Q: The target is a GIY-YIG nuclease family protein from Ruoffia: MDKKSRKQLINEYKNRKPEMGIISIKNNSTKERFLDISKSIQADLNSHRFKLKANWHPNHRIQVIWNEHSEADFEFSVIKELEYEDSTVDYTEKLEAILMECLEADHYASRLNKE

The starting design is a 74-residue minibinder: DRREKMLEAVFDLFEEYKEKGLVEDLEDEKNMKSILKAISKALKKKGFPIDEDSREFNEAVDFFFNLVEEELKQ

Predicted structure:
């Protein structure tokens, strides 16, 4: 494997075509599910996990549950994927519409990012 | 390109850890909070006042740890 240069690593990350959709962080003991739109699913899920492990997550409720339960009680997942072709389009409205449907369908669900 | 400049700022921080021989310490969970704070501080110092609850910050964190993973696989 050839060692990648700084410029190559930055360009590869900048130009990736990430998956978009609705992410979910669920505690199986309390049934609480925290949902958000994501334009980069893997990046968002990784970062939420890091923030929770660091006791540094901006959502107070999920951080409290994280601290009170085993990490094994949590499920990080994608509950809806948005297929897209044109990465220059702003998919926020489409993603928010899908999120609203997911919130309406699950009594235990709430927004991870409240605005 | 603002996004490229942000990724460059993240890379600069990673290079500081690499030059000090500290890349393996970045995998230690006990260091996670200080690492996240260092990323936030480095971005703000370079003129990116990105909120830590933003998706932009999530991308910065993800990229940083991709660099750690890439370095440790060599």
């Amino acid at each position: 494997m050839d060692k990648k240069s700084r410029k190559q690593l930055i360009n590869e990350y900048k130009n990736r075509k990430p998956e978009m959709g609705i992410i979910s962080i669920k505690n199986n003991s309390t049934k609480e599910r925290f949902l958000d739109i994501s334009k980069s699913i893997q990046a968002d899920l990784n970062s939420h996990r890091f923030k929770l492990k660091a006791n540094w997550h901006p959502n107070h409720r999920i951080q409290v549950i994280w601290n009170e339960h085993s990490e094994a009680d949590f499920e990080f997942s994608v509950i809806k994927e948005l297929e897209y072709e044109d990465s220059t389009v702003d998919y926020t409205e489409k993603l928010e519409a899908i999120l609203m449907e997911c919130l309406e369908a699950d009594h235990y669900a709430s927004r991870l990012n409240k605005e | 390109d603002r996004r490229e400049k942000m990724l460059e700022a993240v890379f600069d921080l990673f290079e500081e850890y690499k030059e000090k021989g500290l890349v393996e310490d970045l995998e230690d969970e006990k260091n996670m909070k200080s690492i996240l704070k260092a990323i936030s501080k480095a971005l703000k110092k370079k003129g990116f006042p990105i909120d830590e609850d933003s998706r932009e910050f999530n991308e910065a964190v993800d990229f940083f740890f991709n660099l750690v993973e890439e370095e440790l696989k060599q």

How does it sit on the target?

A: The structures and all effects on binding described here are computed predictions, not measurements. The binder covers two neighbouring patches. On one, its Leu7 and Phe11 from helix 1 and Phe63 from helix 4 gather around target Leu9, Ile10 and Tyr13, while its acidic residues pair with target Arg6, Lys14 and Arg16. On the other, its Met32 and Leu36 from helix 3 and Phe57 from helix 4 lie against target Phe50, Lys51 and Trp56. Between them, binder Asn58 and Asp62 form hydrogen bonds. Each trial mutates the binder and is compared with the parent sequence, the best design up to that point.

Q: Say what Lys5Arg does to the interaction with the target.

A: Nothing notable; the interaction is predicted to hold. Neither side chain at this helix 1 position makes lasting contact with the target, and the positive charge is conserved. Lys5 stays.

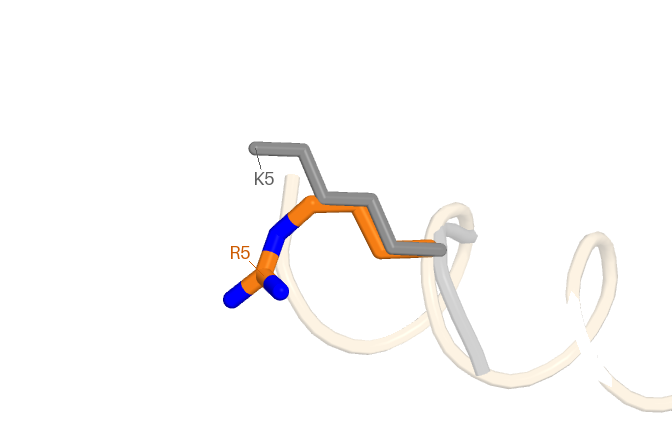
Lys5Arg, with no target residue near enough to draw; close-ups show old side chains in gray, new ones in orange and target residues in blue. Here and below, any dashes link polar atoms that lie close in one sampled model; the text follows the consensus of the predictions, so the two can differ.

Q: Can you tell me whether Phe63Ile helps or damages the interface?

A: Predicted binding suffers. The phenylalanine ring spans target Leu9, Ile10 and Tyr13, whereas isoleucine reaches only Tyr13. Being hydrophobic is apparently not enough here, and the shorter, branched side chain probably leaves the patch underfilled. Phe63 is kept.

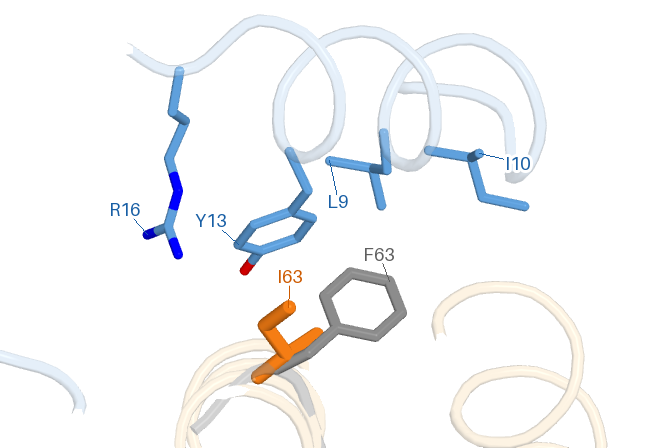
Phe63Ile beside target Leu9, Ile10 and Tyr13.

Q: How is binding affected by Leu7Tyr, Asp12Glu, Leu36His and Arg55Ile together?

A: Very negatively, in the model. Tyr7 keeps leucine's partners, and Glu12 keeps the salt bridge to target Arg6. Ile55, on helix 4, rests on target Lys39 and Ser40, where arginine only grazed target Asp44. His36 loses target Lys51 and puts a polar ring between target Phe50 and Trp56. That is a plausible cost, but the four effects cannot be separated. None is kept.

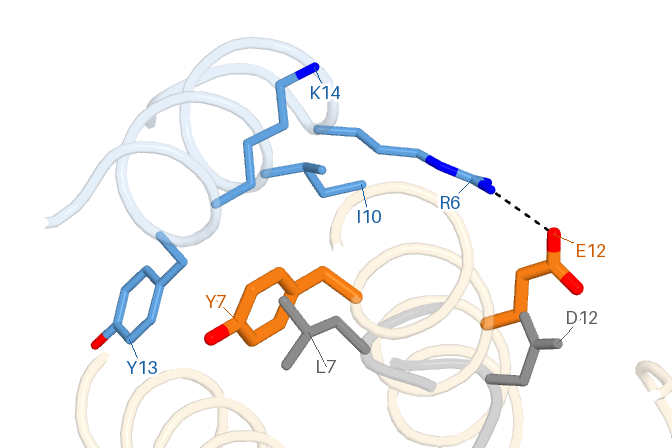
Leu7Tyr and Asp12Glu with target Arg6, Ile10, Tyr13 and Lys14.

Q: What is the expected affinity change for Lys37Tyr?

A: None to speak of is expected. Lysine, on helix 3, lies against target Trp56, while tyrosine only brushes it, so the new ring finds no real stacking partner. The parent sequence stands.

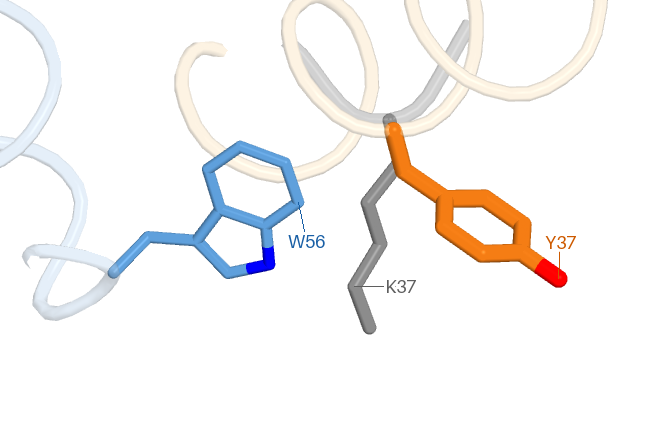
Lys37Tyr next to target Trp56.

Q: Is the combination of Phe11Trp, Leu36Met, Arg55His and Asp62Phe an upgrade over the parent sequence?

A: No, it is predicted to be a sideways move. Trp11 extends to target Met1, the similarly nonpolar Met36 keeps leucine's partners, and His55 hydrogen-bonds to target Asp44. Phe62 gives up hydrogen bonds to target Tyr13 and Asn46 but adds contact with target Gln42. Gains and losses may cancel, and the set is dropped.

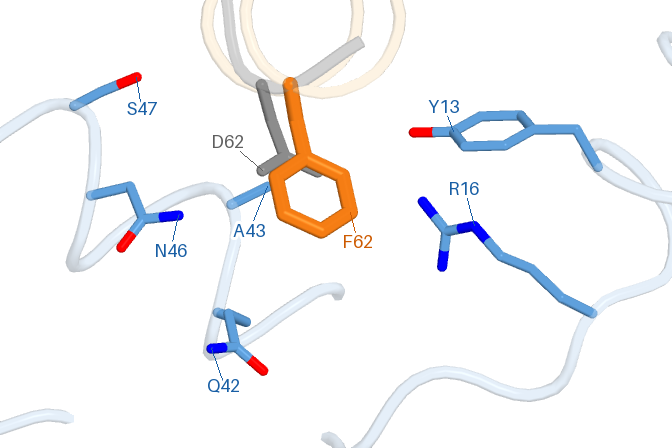
Asp62Phe among target Tyr13, Gln42, Ala43 and Asn46.

Q: Is binding enhanced by Glu59Leu?

A: Yes, predicted binding is enhanced. On helix 4, leucine keeps the backbone hydrogen bond to target Tyr13 but loses glutamate's packing there and its salt bridge to target Arg16. Binder Arg3 also stops crowding the like-charged Arg16. The contacts do not clearly explain the gain, though an uncharged side chain may be easier to bury beside the tyrosine. Leu59 joins the parent sequence.

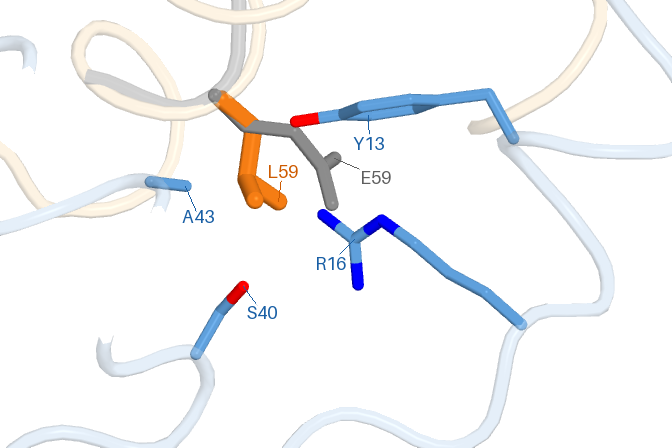
Glu59Leu near target Tyr13 and Arg16.

Q: Say what Leu7Asn, Phe11Met, Glu52Thr and Asp53Asn do to the interaction.

A: They are predicted to loosen it greatly. Met11 retains the ring's partners, and in the loop Thr52 still meets target Lys51 and Trp56, and Asn53 target Pro58. Asn7, however, touches only target Ile10, losing Tyr13 and Lys14. A small polar residue on this hydrophobic patch is the likeliest cause, although it is not tested alone. All four are discarded.

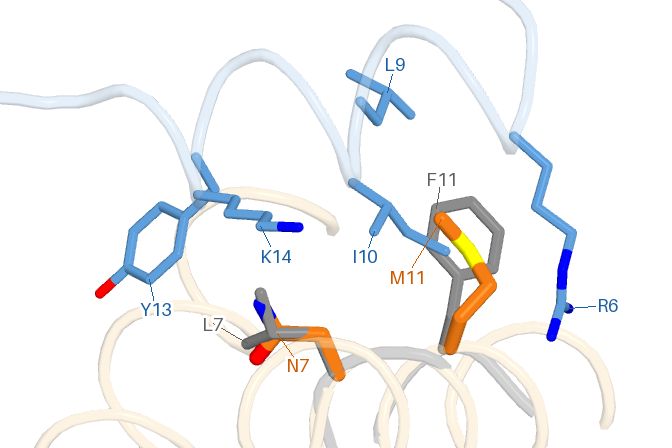
Phe11Met and Leu7Asn against target Arg6, Leu9, Ile10, Tyr13 and Lys14.

Q: Can you tell me whether Arg3Glu, Phe11His, Ser54Gln and Asp62Tyr help or damage the interface?

A: Binding is predicted to suffer badly. Glu3 all but leaves target Lys14, and His11 keeps target Arg6 but lets go of Leu9 and Ile10. Tyr62 replaces aspartate's hydrogen bonds to target Tyr13 and Asn46 with bulk. In the loop, Gln54 gains a hydrogen bond to target Lys51, evidently not enough to compensate. No single mutation can be blamed, and none carries forward.

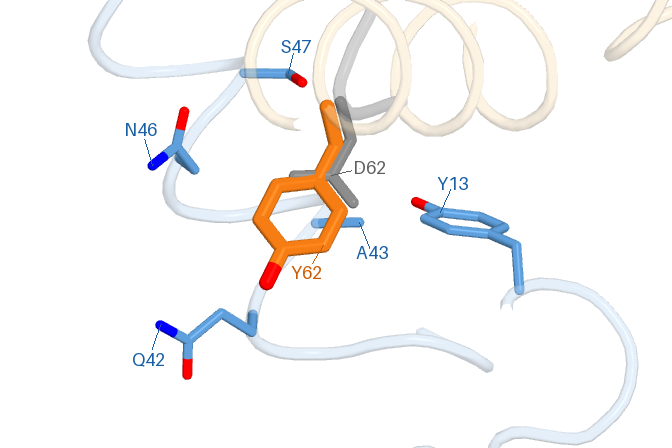
Asp62Tyr with target Tyr13, Gln42, Ala43 and Asn46.

Q: How is binding affected by Glu29Ser, Ile50Leu, Arg55His and Phe65Ile?

A: Positively, by prediction. Ser29, on helix 3, swaps a salt bridge with target Lys53 for a hydrogen bond to its backbone, and binder Glu27 takes over the charge pairing. Loop position 50 stays off the target. Arg55, which in this parent sequence reaches target Asp36 and Ile37, becomes a histidine that rests on target Lys39 and Ser40 and hydrogen-bonds to Asp44. Ile65, on helix 4, keeps target Phe50 and adds Asn46. The credit belongs to the group, especially as His55 also appeared in a neutral trial. All four enter the parent sequence.

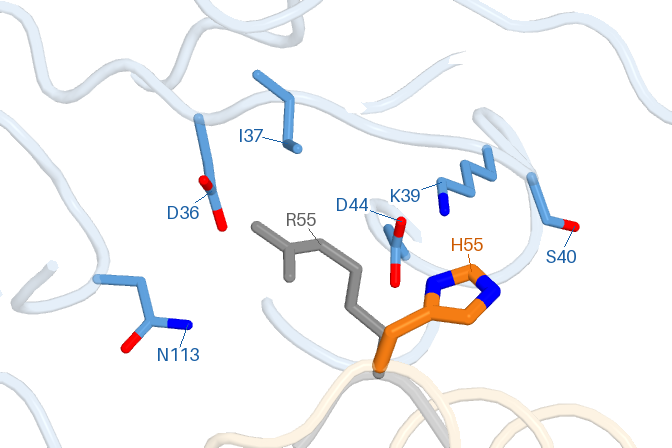
Arg55His among target Asp36, Ile37, Lys39, Ser40 and Asp44.

Q: What is the expected affinity change for Glu4Asp, Leu59Met, Phe63Tyr and Ile65Tyr?

A: A large predicted decrease. Asp4 still pairs with target Lys14, and Met59 lies against target Tyr13. But Tyr63 loses target Leu9, and Tyr65 loses target Asn46. The added hydroxyls and bulk may fit poorly, and losing Leu9 echoes Phe63Ile, but neither tyrosine is tested alone. The parent sequence is unchanged.

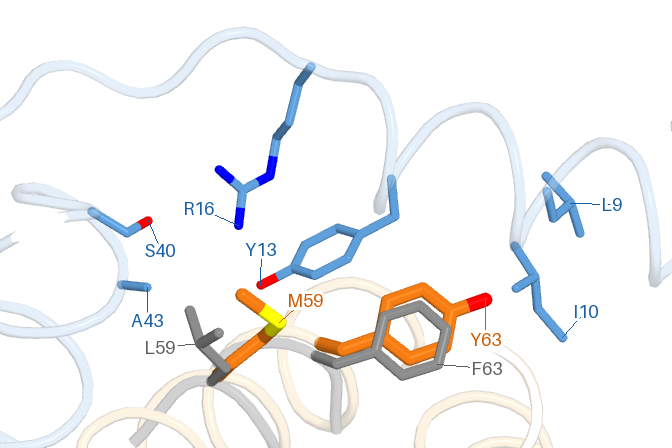
Phe63Tyr and Leu59Met near target Leu9, Ile10, Tyr13 and Arg16.

Q: Is Arg3Glu alone an upgrade?

A: No, the model makes it a sideways move. This helix 1 residue trades contact with target Lys14 for a salt bridge to target Arg16. The position seems to accept either charge, which suggests that the earlier loss involving Glu3 owed more to its companions. Arg3 stays.

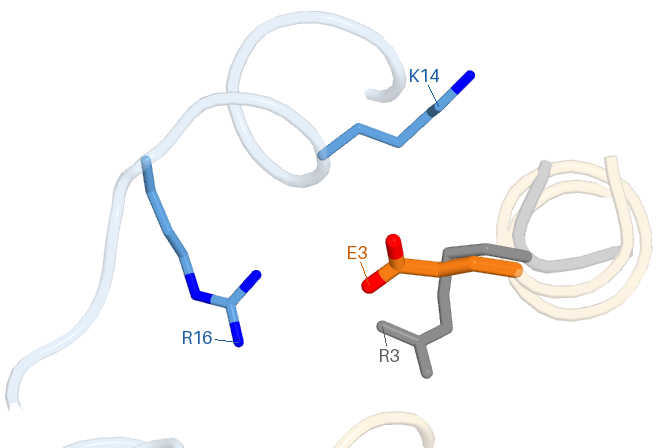
Arg3Glu beside target Lys14 and Arg16.

Q: Is binding enhanced by Lys18Leu, Glu27Asn, Asn58Leu and Glu70Arg?

A: No, predicted binding is essentially unaltered. Leu18 removes a positive charge near target Lys3, while Asn27 forfeits the salt bridge to target Lys53. Leu58 loses hydrogen bonds to target Asp44 and Lys51 but packs more widely, reaching target His48. Arg70 settles on target Leu9 as binder Leu67 leaves it. These exchanges may balance, and none is adopted.

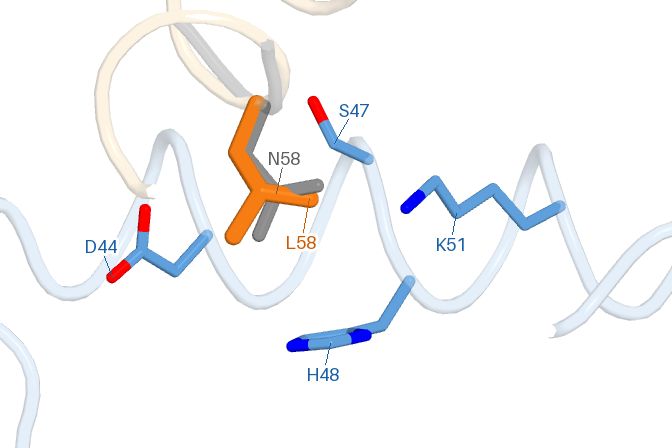
Asn58Leu with target Asp44, Ser47, His48 and Lys51.

Q: Say what Leu7Phe does to the interaction.

A: It should hold, according to the prediction. The ring covers target Ile10, Tyr13 and Lys14 just as leucine does. The site seems to have room for a larger hydrophobic residue without rewarding it, so Leu7 remains.

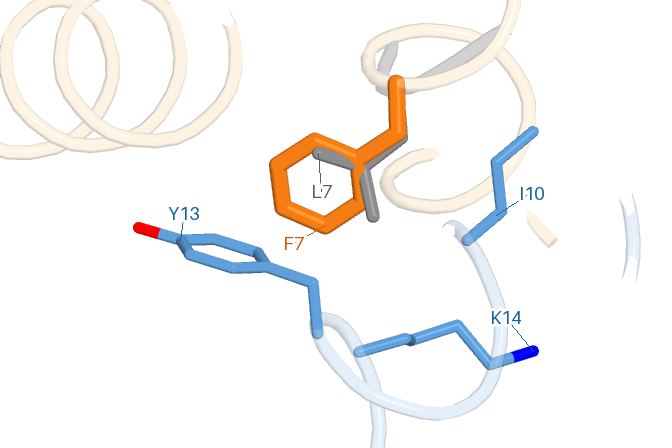
Leu7Phe against target Ile10, Tyr13 and Lys14.

Q: Can you tell me whether Phe11Tyr helps or damages the interface?

A: Neither; predicted binding holds. Tyrosine stays on target Arg6 but loses Leu9 and Ile10, at no evident cost. His11 lost the same contacts, so that loss by itself probably does not explain its trial. Phe11 is retained.

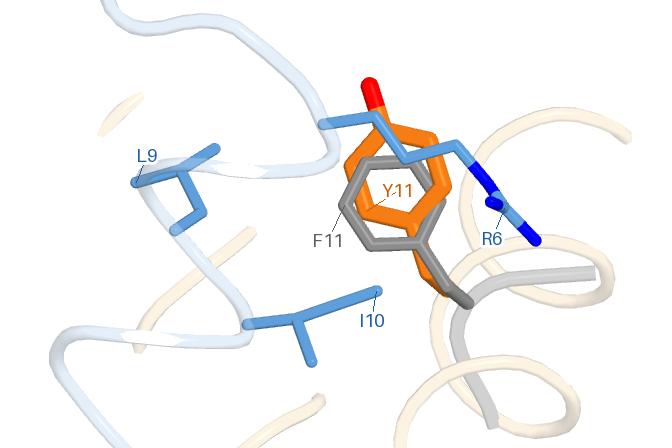
Phe11Tyr near target Arg6, Leu9 and Ile10.

Q: How is binding affected by Leu36Arg?

A: Negatively, in the prediction. Leucine nestles among target Phe50, Lys51 and Trp56. Arginine keeps only Phe50 and brings its positive charge close to Lys51. Repulsion and lost packing probably both count, consistent with methionine appearing in a neutral set and histidine in a losing one. Leu36 stays.

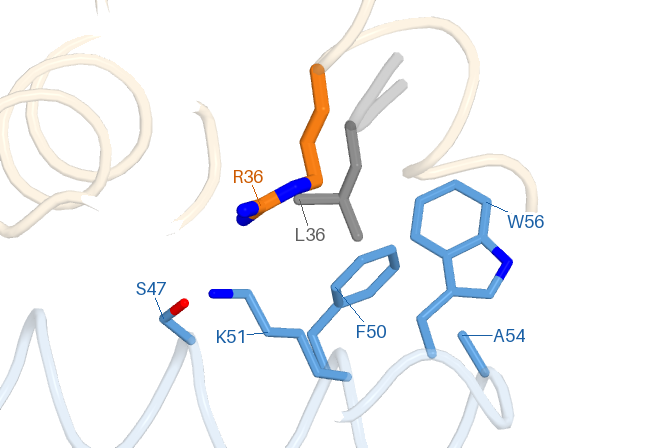
Leu36Arg among target Phe50, Lys51 and Trp56.

Q: What is the expected affinity change for Glu71Ala?

A: Next to none is predicted. Glutamate, near the end of helix 4, only skims target Lys3, and alanine makes no lasting contact. There seems to be little to lose at this edge, and the parent sequence stands.

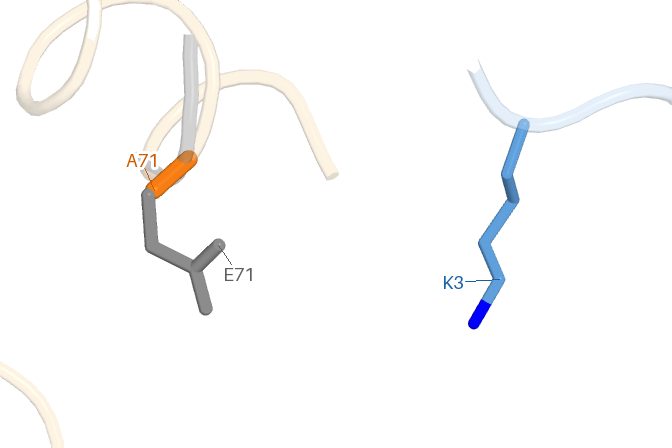
Glu71Ala near target Lys3.

Q: Is Ile35Ala an upgrade over the parent sequence?

A: Yes, it is a predicted upgrade. Isoleucine, on helix 3, touches target Phe50 and alanine does not, and the salt bridge from binder Glu27 to target Lys53 goes too. These losses do not explain the gain. Perhaps alanine, which favors helices, lets this one settle better. Ala35 is carried forward.

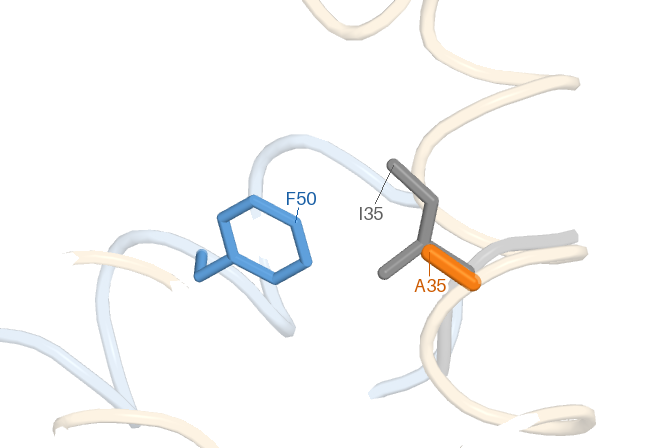
Ile35Ala beside target Phe50.

Q: Is binding enhanced by Asp1Val, Ser29Leu, Glu52Asp and Leu59Ile?

A: No, predicted binding is diminished. Val1 abandons the salt bridge to target Lys14, and Leu29 exchanges the hydrogen bond to target Lys53's backbone for contact with target Ala54 and Asn55. Asp52 and Ile59 keep their predecessors' partners, while binder Leu67 slips off target Leu9. The lost polar bonds may matter, but the cause is not isolated. The set is dropped.

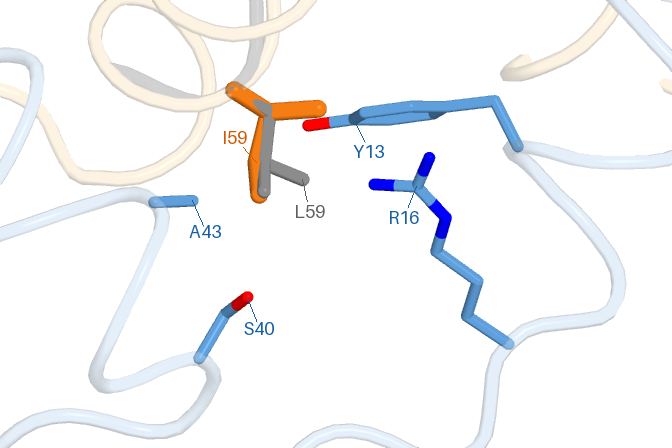
Leu59Ile near target Tyr13 and Arg16.

Q: Say what Asp1Gln does to the interaction.

A: Nothing notable is predicted. At the binder's tip, glutamine loses the salt bridge and hardly reaches target Lys14. That bridge looks dispensable, making it a weak explanation for the previous trial. Asp1 stays.

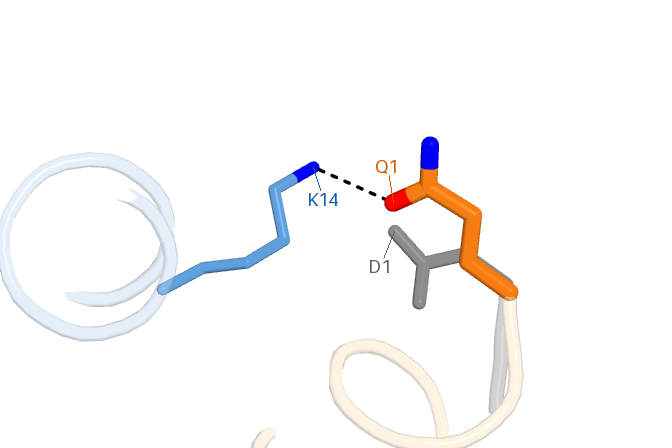
Asp1Gln next to target Lys14.

Q: Which design is best overall?

A: The one carrying Glu29Ser, Ile35Ala, Ile50Leu, Arg55His, Glu59Leu and Phe65Ile: DRREKMLEAVFDLFEEYKEKGLVEDLEDSKNMKSALKAISKALKKKGFPLDEDSHEFNLAVDFFINLVEEELKQ

It is predicted to bind far better than the starting design, with a confidently modelled interface.

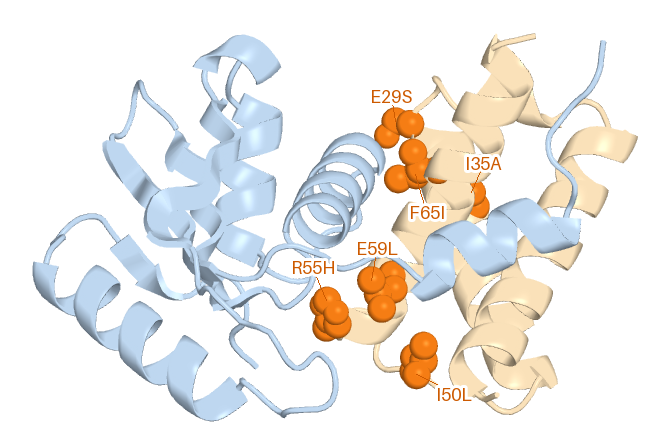
The final complex, with the target pale blue, the binder pale orange and side chains that differ from the start as orange spheres.

Q: What does this target want from a binder?

A: The predictions favor hydrophobic cover on both patches. Against target Leu9, Ile10 and Tyr13, they favor phenylalanine at binder position 63, leucine or phenylalanine at 7, and phenylalanine or tyrosine at 11. Against target Phe50, Lys51 and Trp56, they favor a nonpolar residue such as leucine at binder position 36, flanked by Met32 and Phe57, which were never varied.

They also prefer leucine to glutamate at binder position 59 and alanine to isoleucine at 35, with Ser29, Leu50, His55 and Ile65 supported only as a group. Binder Asn58 and Asp62 supply hydrogen bonds in the middle, though each can be replaced within a neutral set. Single changes at positions 1, 3, 5, 37 and 71 make little predicted difference.

The clearest things to avoid are shrinking binder Phe63 to isoleucine and placing a positive charge at position 36, beside target Lys51. On the weaker evidence of combined mutations, the predictions also discourage a small polar residue at 7 and tyrosines at 63 and 65.